# Minibinder design against an Elizabethkingia DUF6759 protein

The target is a DUF6759 domain-containing protein from Elizabethkingia.

Target sequence: MKKFLLIILGSVLLWSCASNNVTLAHIMETKDINELSAYIKKYPKHKDIAFLKQKLLSLQIAANPKKAADIPKPVIKTLEEREAEEFAKLMAQDKSGHNAKTVNVLNQMFNNDISDTNAILLVANNSDCNMILRIQGDKYYNMAIPAKGQNTLVLPQGTYTLTGSLCGATYTSTKVIQKNLSLALGTARQ

Starting binder sequence: MSKLPKTIVIPIRDENGRLVDFILEFSLPGGGSPKPSPETREEMRNAYEYYRELFEKELKEQEKQ

In silico complex, binder last:
């Protein structure tokens, strides 16, 4: 009789055996209130904790509409709102640092010591959506690339994982940057 | 269809491996990249249409499974 519990546990373990990245993807799409609540309790310092709490509240409201009238609506920013705020912050930093960035690019072009160890990355965004490109190598960099615009970054030569969201689609690539690199990104709906 | 530019195609798949979209990546000529020329933009548009047709075939094959 107790051996039937092992079969049931086996099925449940398949849902729990994922890495943190896979578990997060599942949690972002789950409709299970108990599963989401348990995840929030397990990771209270999660970088997206405010979004996860808002998702939980939305599911609880949908399950019991009469309770919605008794629950004060939290002021929690969505992931989209936080991404837009981060984009605006990066654009403001670029504007205030424009002259220093221009000098840095010129030094890269004409200074042999810098040009031997660094490269210029240029990214053009041919979509209608703003993008934040996240660039992970030995060090982390990011750059804001406006819709129908471009941006540049001077970074050490090396291998990088580039990630970002472009019009709802996830961009991921690995680049070995040993020379100046120019990229254009776009979606099918251009 | 004379030429298609060299492109990198990044298929976007859901948790079940189903195709849902794609991103095209193009290498731009030169080091300092202003807006692409009109000729380059037309080549990019032709590439988008070509790869969209290929992925629509794959979407149809997914629906038959």
């Amino acid at each position: 009789m107790k051996k039937f519990l092992l079969i049931i546990l086996g099925s449940v373990l398949l849902w729990s055996c994922a890495s943190n990245n896979v578990t997060l993807a599942h949690i972002m799409e789950t409709k299970d209130i108990n599963e989401l609540s348990a995840y929030i309790k397990k990771y209270p310092k999660h970088k997206d904790i405010a979004f996860l709490k808002q998702k939980l509240l939305s599911l609880q409201i949908a399950a019991n509409p009469k309770k919605a009238a008794d629950i004060p609506k939290p002021v929690i920013k969505t992931l989209e709102e936080r991404e837009a705020e981060e984009f605006a912050k990066l654009m403001a930093q670029d504007k205030s640092g424009h002259n220093a960035k221009t000098v840095n690019v010129l030094n890269q072009m004409f200074n042999n010591d810098i040009s031997d160890t660094n490269a210029i990355l240029l990214v053009a965004n041919n979509s209608d959506c703003n993008m934040i490109l996240r660039i992970q190598g030995d060090k982390y960099y990011n750059m804001a690339i406006p819709a129908k615009g471009q941006n540049t970054l001077v970074l050490p030569q090396g291998t990088y994982t580039l990630t970002g969201s472009l019009c709802g689609a996830t961009y991921t690539s690995t680049k070995v940057i040993q020379k100046n690199l120019s990229l254009a990104l776009g979606t099918a709906r251009q | 269809m004379s030429k298609l530019p060299k492109t990198i195609v990044i298929p976007i798949r859901d948790e079940n491996g189903r195709l849902v979209d794609f991103i095209l990546e193009f290498s731009l000529p030169g080091g300092g990249s202003p807006k692409p020329s009109p000729e380059t933009r037309e080549e990019m548009r032709n590439a988008y249409e070509y790869y969209r047709e290929l992925f629509e075939k794959e979407l149809k094959e997914q629906e038959k499974q």

All structures and binding outcomes here are computational predictions, and none has been measured.

## Variant 1: positions 15 and 21

The binder takes lysine in place of Glu15, a loop residue with no steady target contact, and glycine in place of Asp21, which grazes target Ala188 from the second strand. Predicted binding is about the same, so the starting sequence remains the working design. The binder shifts: its Ile12, Leu19 and Val20 gain packing on target Leu166, Ala188 and Ala169, while losses include its Leu24 backbone hydrogen bond to target Gly186. Gains and losses may cancel.

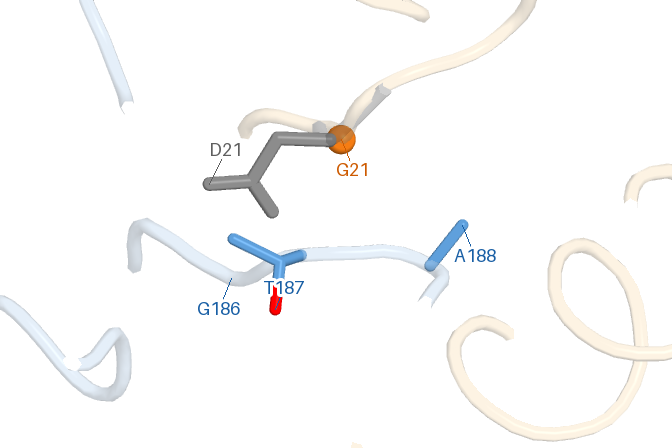
Glycine (new residue, orange) in place of binder Asp21 (old, gray), beside target Gly186, Thr187 and Ala188 (blue). The close-ups each come from a single predicted structure, whose polar contacts are dashed; only those that persist from model to model count as bonds in the text.

## Variant 2: positions 24 and 33

This variant has histidine in place of Leu24, whose strand backbone pairs with target Gly186, and tryptophan in place of Ser33, a loop residue brushing target Leu122 and Ser182. It is predicted to bind worse and is dropped. No reliable binding arrangement emerges, so contacts cannot show which replacement is responsible.

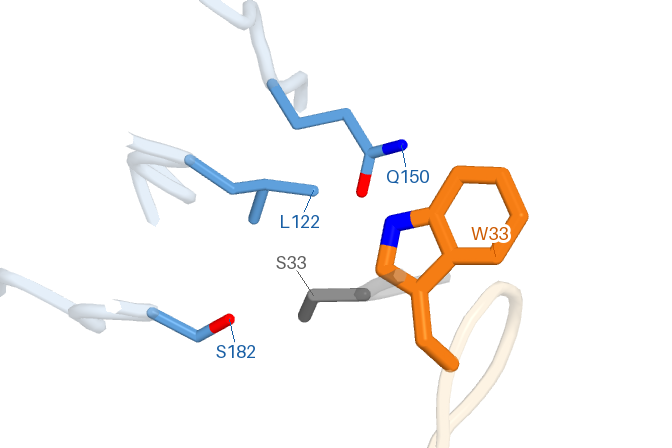
Tryptophan in place of binder Ser33, overlaid on the earlier pose near target Leu122, Gln150 and Ser182.

## Variant 3: positions 28 and 31

A binder loop receives tyrosine in place of Leu28 and histidine in place of Gly31. Leu28 pairs backbones with target Ser182 and rests against it and Ala184, while Gly31 just reaches Ser182. Predicted affinity falls, and neither replacement is kept. The binder's placement becomes uncertain; bulky rings may be hard to fit so near the target strand.

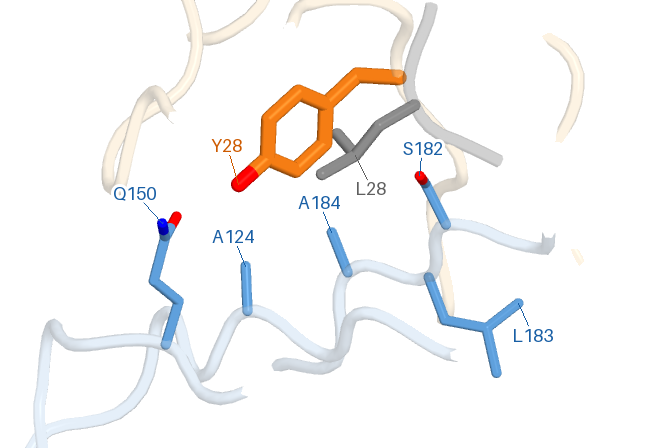
Tyrosine in place of binder Leu28, overlaid on the earlier pose near target Ser182, Leu183 and Ala184.

## Variant 4: positions 15, 27 and 52

The replacements are asparagine in place of Glu15, leucine in place of Ser27 and tryptophan in place of Arg52. Glu15 has no lasting partner, strand residue Ser27 skims target Ser182, and helix residue Arg52 skims target Ala188. Predicted binding is weaker, so the working design stands. Without a dependable model of the complex, the cause stays open.

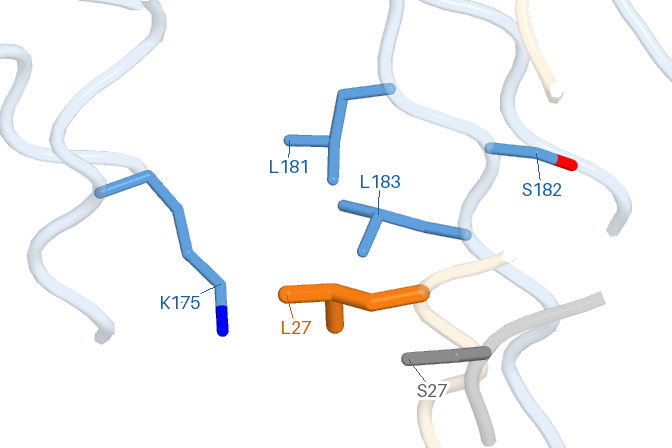
Leucine in place of binder Ser27, with target Lys175, Leu181, Ser182 and Leu183.

## Variant 5: positions 23 and 33

Here the binder has glutamine in place of Ile23, which lies against target Ala169 and Tyr171, and asparagine in place of Ser33, at the edge of target Leu122 and Ser182. The pair is predicted to destabilize the complex and is discarded. No clear docking results. A polar amide probably suits the alanine and aromatic ring less well than isoleucine does, though that replacement is not tested alone.

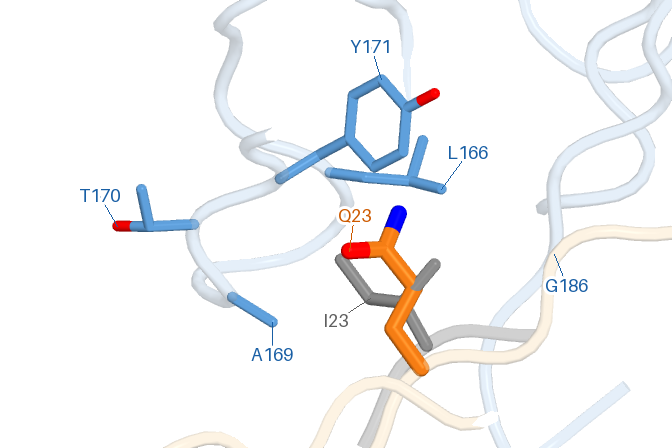
Glutamine in place of binder Ile23, overlaid on the earlier pose near target Leu166, Ala169 and Tyr171.

## Variant 6: positions 29 and 30

The loop after the binder's second strand takes glutamate in place of Pro29 and asparagine in place of Gly30. Neither old residue holds a steady target contact. Predicted affinity rises, and this becomes the working design.

Binder Asn30 pairs backbones with target Asn180, and Glu29 lightly meets target Lys179, Asn180 and Leu181. Binder Asp21 and Phe22 gain hydrogen bonds to target Thr187, as does the Pro34 backbone to target Ser182, although binder Leu28 leaves target Ala184. Exchanging a rigid proline and a flexible glycine may let the backbone pairing extend into the loop.

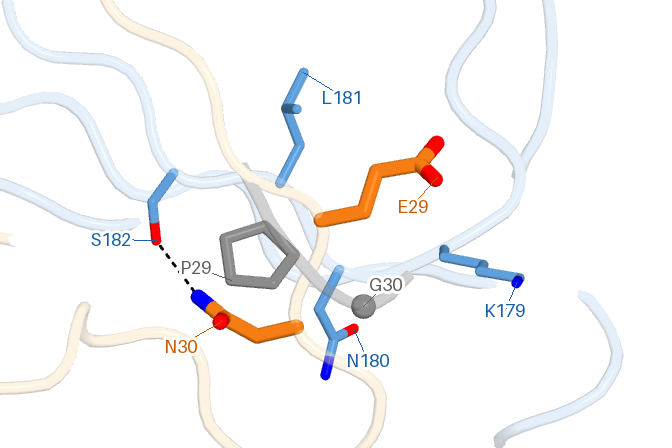
Glutamate and asparagine in place of binder Pro29 and Gly30, with target Lys179, Asn180 and Leu181.

## Variant 7: position 27

The sole replacement is threonine in place of Ser27, which lightly contacts target Leu181, Ser182 and Leu183. Predicted affinity falls sharply, and the variant is set aside. The binder can no longer be placed reliably. Threonine adds only a methyl group, which may sit poorly with the adjoining loop as it stands, but contacts do not explain so large an effect.

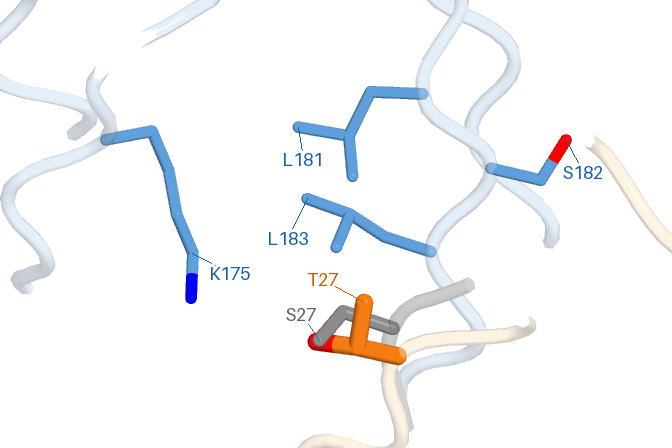
Threonine in place of binder Ser27, with target Lys175, Leu181, Ser182 and Leu183.

## Variant 8: position 25

This variant puts leucine in place of Glu25. From the binder's second strand, the glutamate hydrogen-bonds to target Tyr171, forms a salt bridge with Lys175 and leans on Tyr171, Leu183 and Leu185. The replacement is predicted to be damaging, so Glu25 stays. No convincing pose is found. Leucine could offer hydrophobic packing, but the carboxylate's polar interactions are probably what this site needs.

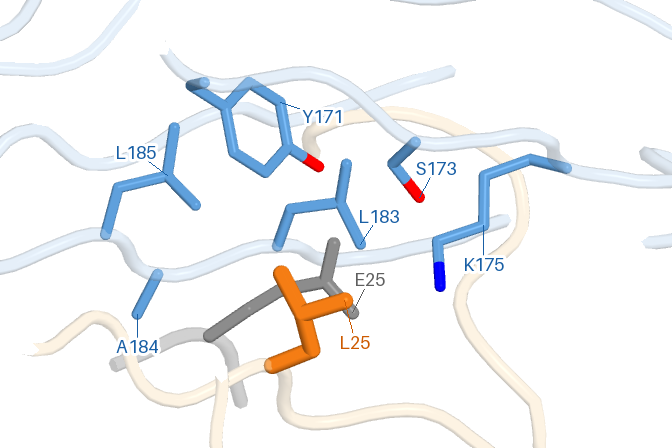
Leucine in place of binder Glu25, overlaid on the earlier pose near target Tyr171, Lys175 and Leu183.

## Variant 9: position 26

The binder carries tryptophan in place of Phe26, which meets target Ala184 through both backbone pairing and packing. It is predicted to bind worse, and phenylalanine is retained. The modelled docking is uncertain; the larger ring system may crowd the paired strands.

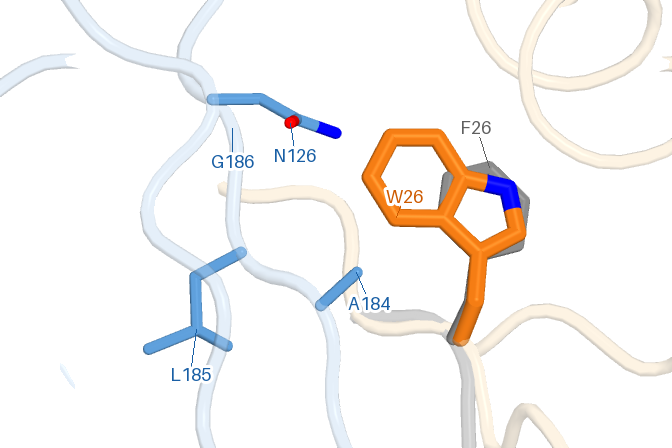
Tryptophan in place of binder Phe26, with target Asn126, Ala184, Leu185 and Gly186.

## Variant 10: positions 21, 23 and 27

The second strand takes glycine in place of Asp21, tyrosine in place of Ile23 and threonine in place of Ser27. Asp21 hydrogen-bonds to target Thr187 and Ala188 and lies against Arg189; Ile23 covers target Ala169 and Tyr171; Ser27 grazes target Leu181 to Leu183. Predicted binding is much weaker, and the set is rejected. No trustworthy arrangement remains. Threonine alone causes a large predicted drop in this background, so the other replacements cannot be judged.

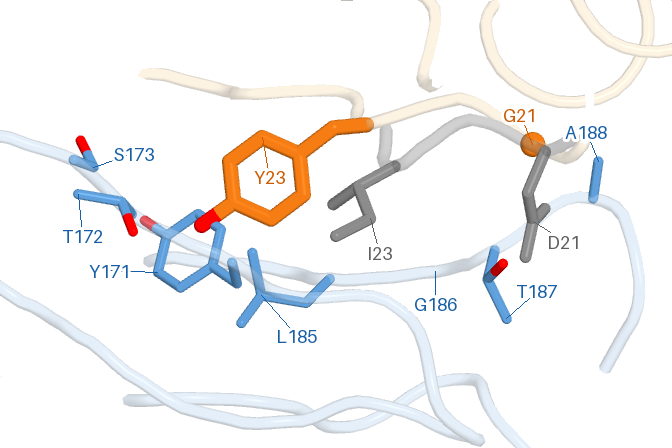
Tyrosine and glycine in place of binder Ile23 and Asp21, overlaid on the earlier pose near target Tyr171, Leu185 and Thr187.

## Variant 11: positions 32 and 36

The binder loop has proline in place of Gly32, which brushes target Asn180, and threonine in place of Pro36, which sits against target Ser182. The pair is predicted to destabilize the complex severely and is not carried forward. The binder finds no well-defined placement. Both replacements alter backbone freedom, so the loop may lose a useful shape.

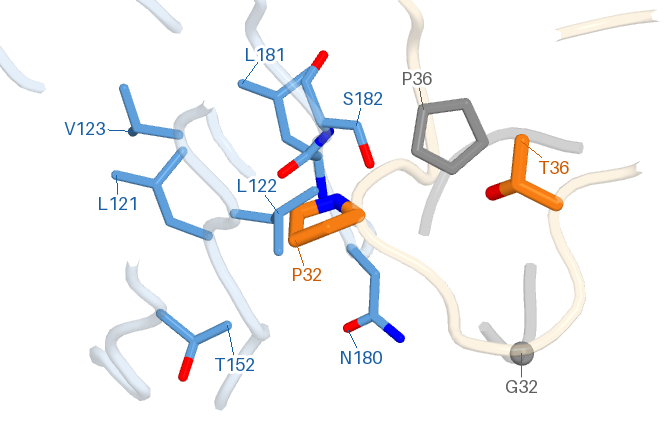
Proline and threonine in place of binder Gly32 and Pro36, overlaid on the earlier pose near target Leu122, Asn180 and Ser182.

## Variant 12: positions 27, 32 and 33

This variant combines threonine in place of Ser27, lysine in place of Gly32 and asparagine in place of Ser33. Ser27 skims target Leu181 to Leu183, Gly32 skims target Asn180, and Ser33 now has no steady partner. It is predicted to bind better and becomes the working design.

Binder Thr27 settles against target Leu181, Lys32 and Asn33 reach target Met109, and Pro34 meets target Leu122. The backbones of binder Gly31 and Lys32 hydrogen-bond to target Asn180, while the bonds to Thr187 and Ser182 gained in variant 6 are lost. A rearranged loop may accommodate the threonine that was predicted to be damaging alone.

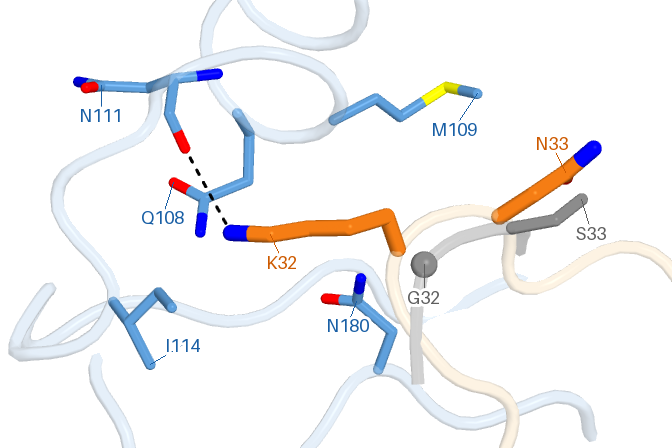
Lysine and asparagine in place of binder Gly32 and Ser33, with target Gln108, Met109 and Asn180.

## Variant 13: positions 22, 25 and 55

The binder receives asparagine in place of Phe22, serine in place of Glu25 and tyrosine in place of helix residue Phe55. Both phenylalanines contact target Ala188, Phe22 also by backbone pairing. Glu25 has polar bonds to target Tyr171, Ser173 and Lys175. Predicted affinity falls steeply, leaving the working design unchanged. The complex cannot be modelled with confidence. Short, neutral serine cannot replace the salt bridge, though the other replacements may contribute.

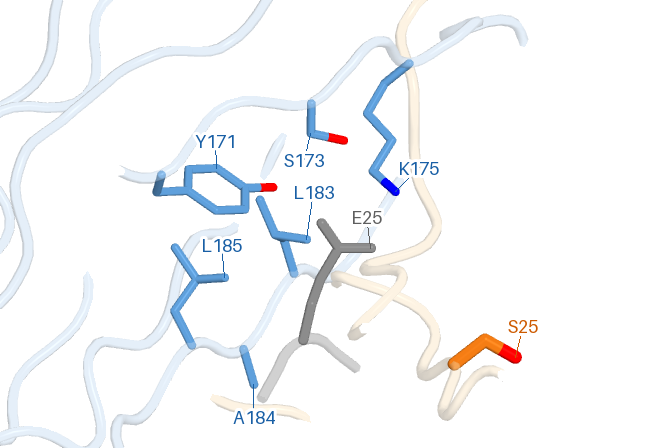
Serine in place of binder Glu25, overlaid on the earlier pose near target Tyr171, Ser173 and Lys175.

## Variant 14: position 8

The binder's first strand takes lysine in place of Ile8, which only just reaches target Lys175. The replacement is predicted to be advantageous and joins the working design. Lys8 merely grazes target Thr172 and Ser173, but binder Thr27 gains a hydrogen bond to target Lys175, so the benefit may be indirect.

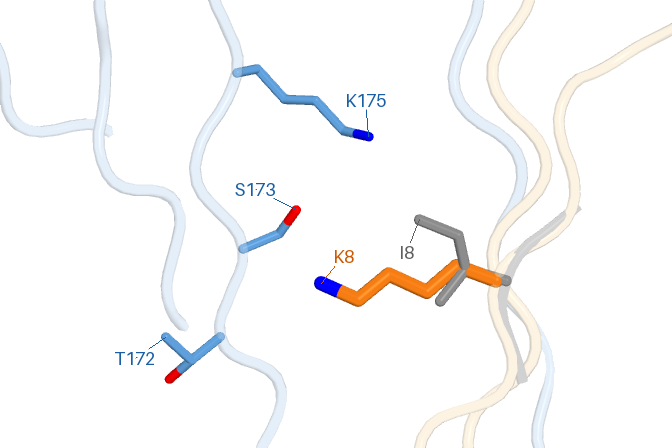
Lysine in place of binder Ile8, with target Thr172, Ser173 and Lys175.

## Variant 15: positions 21 and 24

The replacements are glycine in place of Asp21 and methionine in place of Leu24. In the current model, Asp21 hydrogen-bonds to target Thr187 and the backbone of Ala188 and Arg189, while Leu24 pairs with target Gly186. Predicted binding is stronger, and both enter the working design.

Binder Met24 pairs with target Ala184 instead, a slide of two residues along the target strand. Binder Phe22 leaves target Ala188, while Ile12 gains packing on target Tyr171 and Val20 on target Cys167 and Ala169. Losing the aspartate's bonds may free the strand to move. Gly21 also accompanies a shift in variant 1, without predicted gain, so the benefit probably depends on Met24 or earlier replacements.

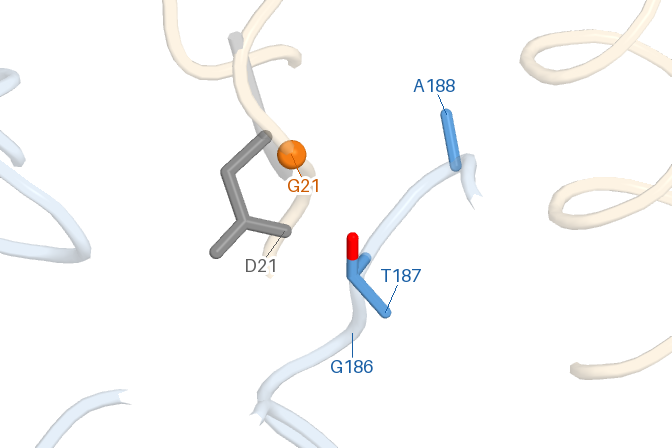
Glycine in place of binder Asp21, with target Gly186, Thr187 and Ala188.

## Variant 16: positions 25 and 26

This variant has leucine in place of Glu25, still bonded to target Tyr171, Ser173 and Lys175, and arginine in place of Phe26, now paired with and resting on target Ser182. Predicted affinity falls, and neither is kept. Binder Leu25 retains packing on target Leu183 and Arg26 retains the backbone pairing, but the glutamate's polar bonds vanish, and binder Ile10, Val20 and Tyr48 lose some packing. As in variant 8, the missing carboxylate is a likely cause.

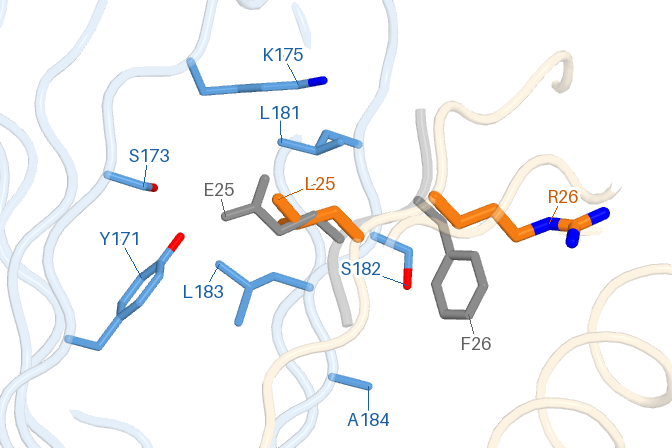
Leucine and arginine in place of binder Glu25 and Phe26, with target Tyr171, Lys175, Ser182 and Leu183.

## Variant 17: position 31

The binder loop takes aspartate in place of Gly31, whose backbone hydrogen-bonds to target Asn180. The replacement is predicted to be tolerated, with no clear gain, so the working design keeps glycine. Asp31 lacks that bond and only brushes target Lys179 and Asn180; attraction to the lysine may offset the loss.

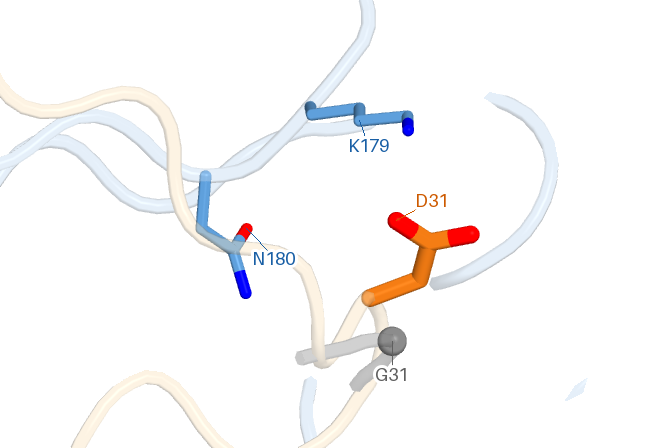
Aspartate in place of binder Gly31, with target Lys179 and Asn180.

## The resulting design and what the target favors

The best design is variant 15, which carries Lys8, Gly21, Met24, Thr27, Glu29, Asn30, Lys32 and Asn33. It is predicted to bind far better than the start, with a confidently modelled interface.

Final binder sequence: MSKLPKTKVIPIRDENGRLVGFIMEFTLENGKNPKPSPETREEMRNAYEYYRELFEKELKEQEKQ

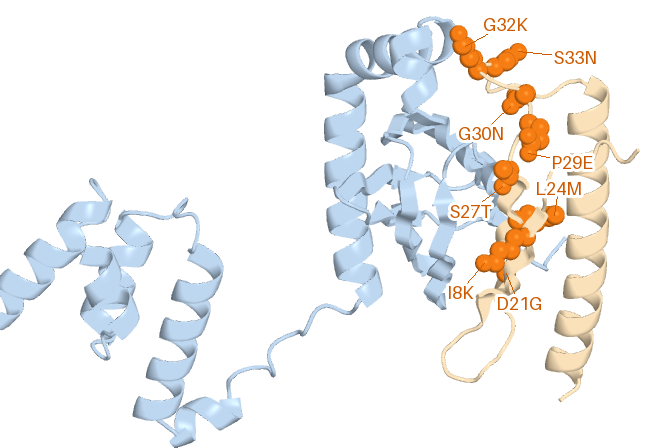
The whole final complex, with the target pale blue, the binder pale orange and side chains that differ from the start as orange spheres.

The predictions favor a binder strand running antiparallel to the target's, with the backbones of binder Phe22, Met24, Phe26 and Leu28 bonded to target Gly186, Ala184, Ser182 and Asn180. Beside it, aliphatic side chains at binder positions 10, 12, 20 and 23 cover the patch around target Ala169 and Tyr171. The clearest preference is for glutamate at binder position 25, facing target Tyr171, Ser173 and Lys175.

In the binder's loop, Glu29 forms a salt bridge with target Lys179, Lys32 hydrogen-bonds to target Asn112, and Pro34 nestles against target Met109, Ile120 and Leu122. From the binder's helix, Tyr48 and Leu59 add packing, and Glu63 pairs with the charge of target Arg189.

The predictions argue against removing the binder's Glu25 carboxylate or enlarging Phe26 to tryptophan. Less certainly, since these come only in combinations, they disfavor glutamine at position 23, bulky rings at 28 and 31, and moving a proline from 36 to 32. Threonine at 27 is favored only alongside Lys32 and Asn33, which suggests designing the strand end and its loop together.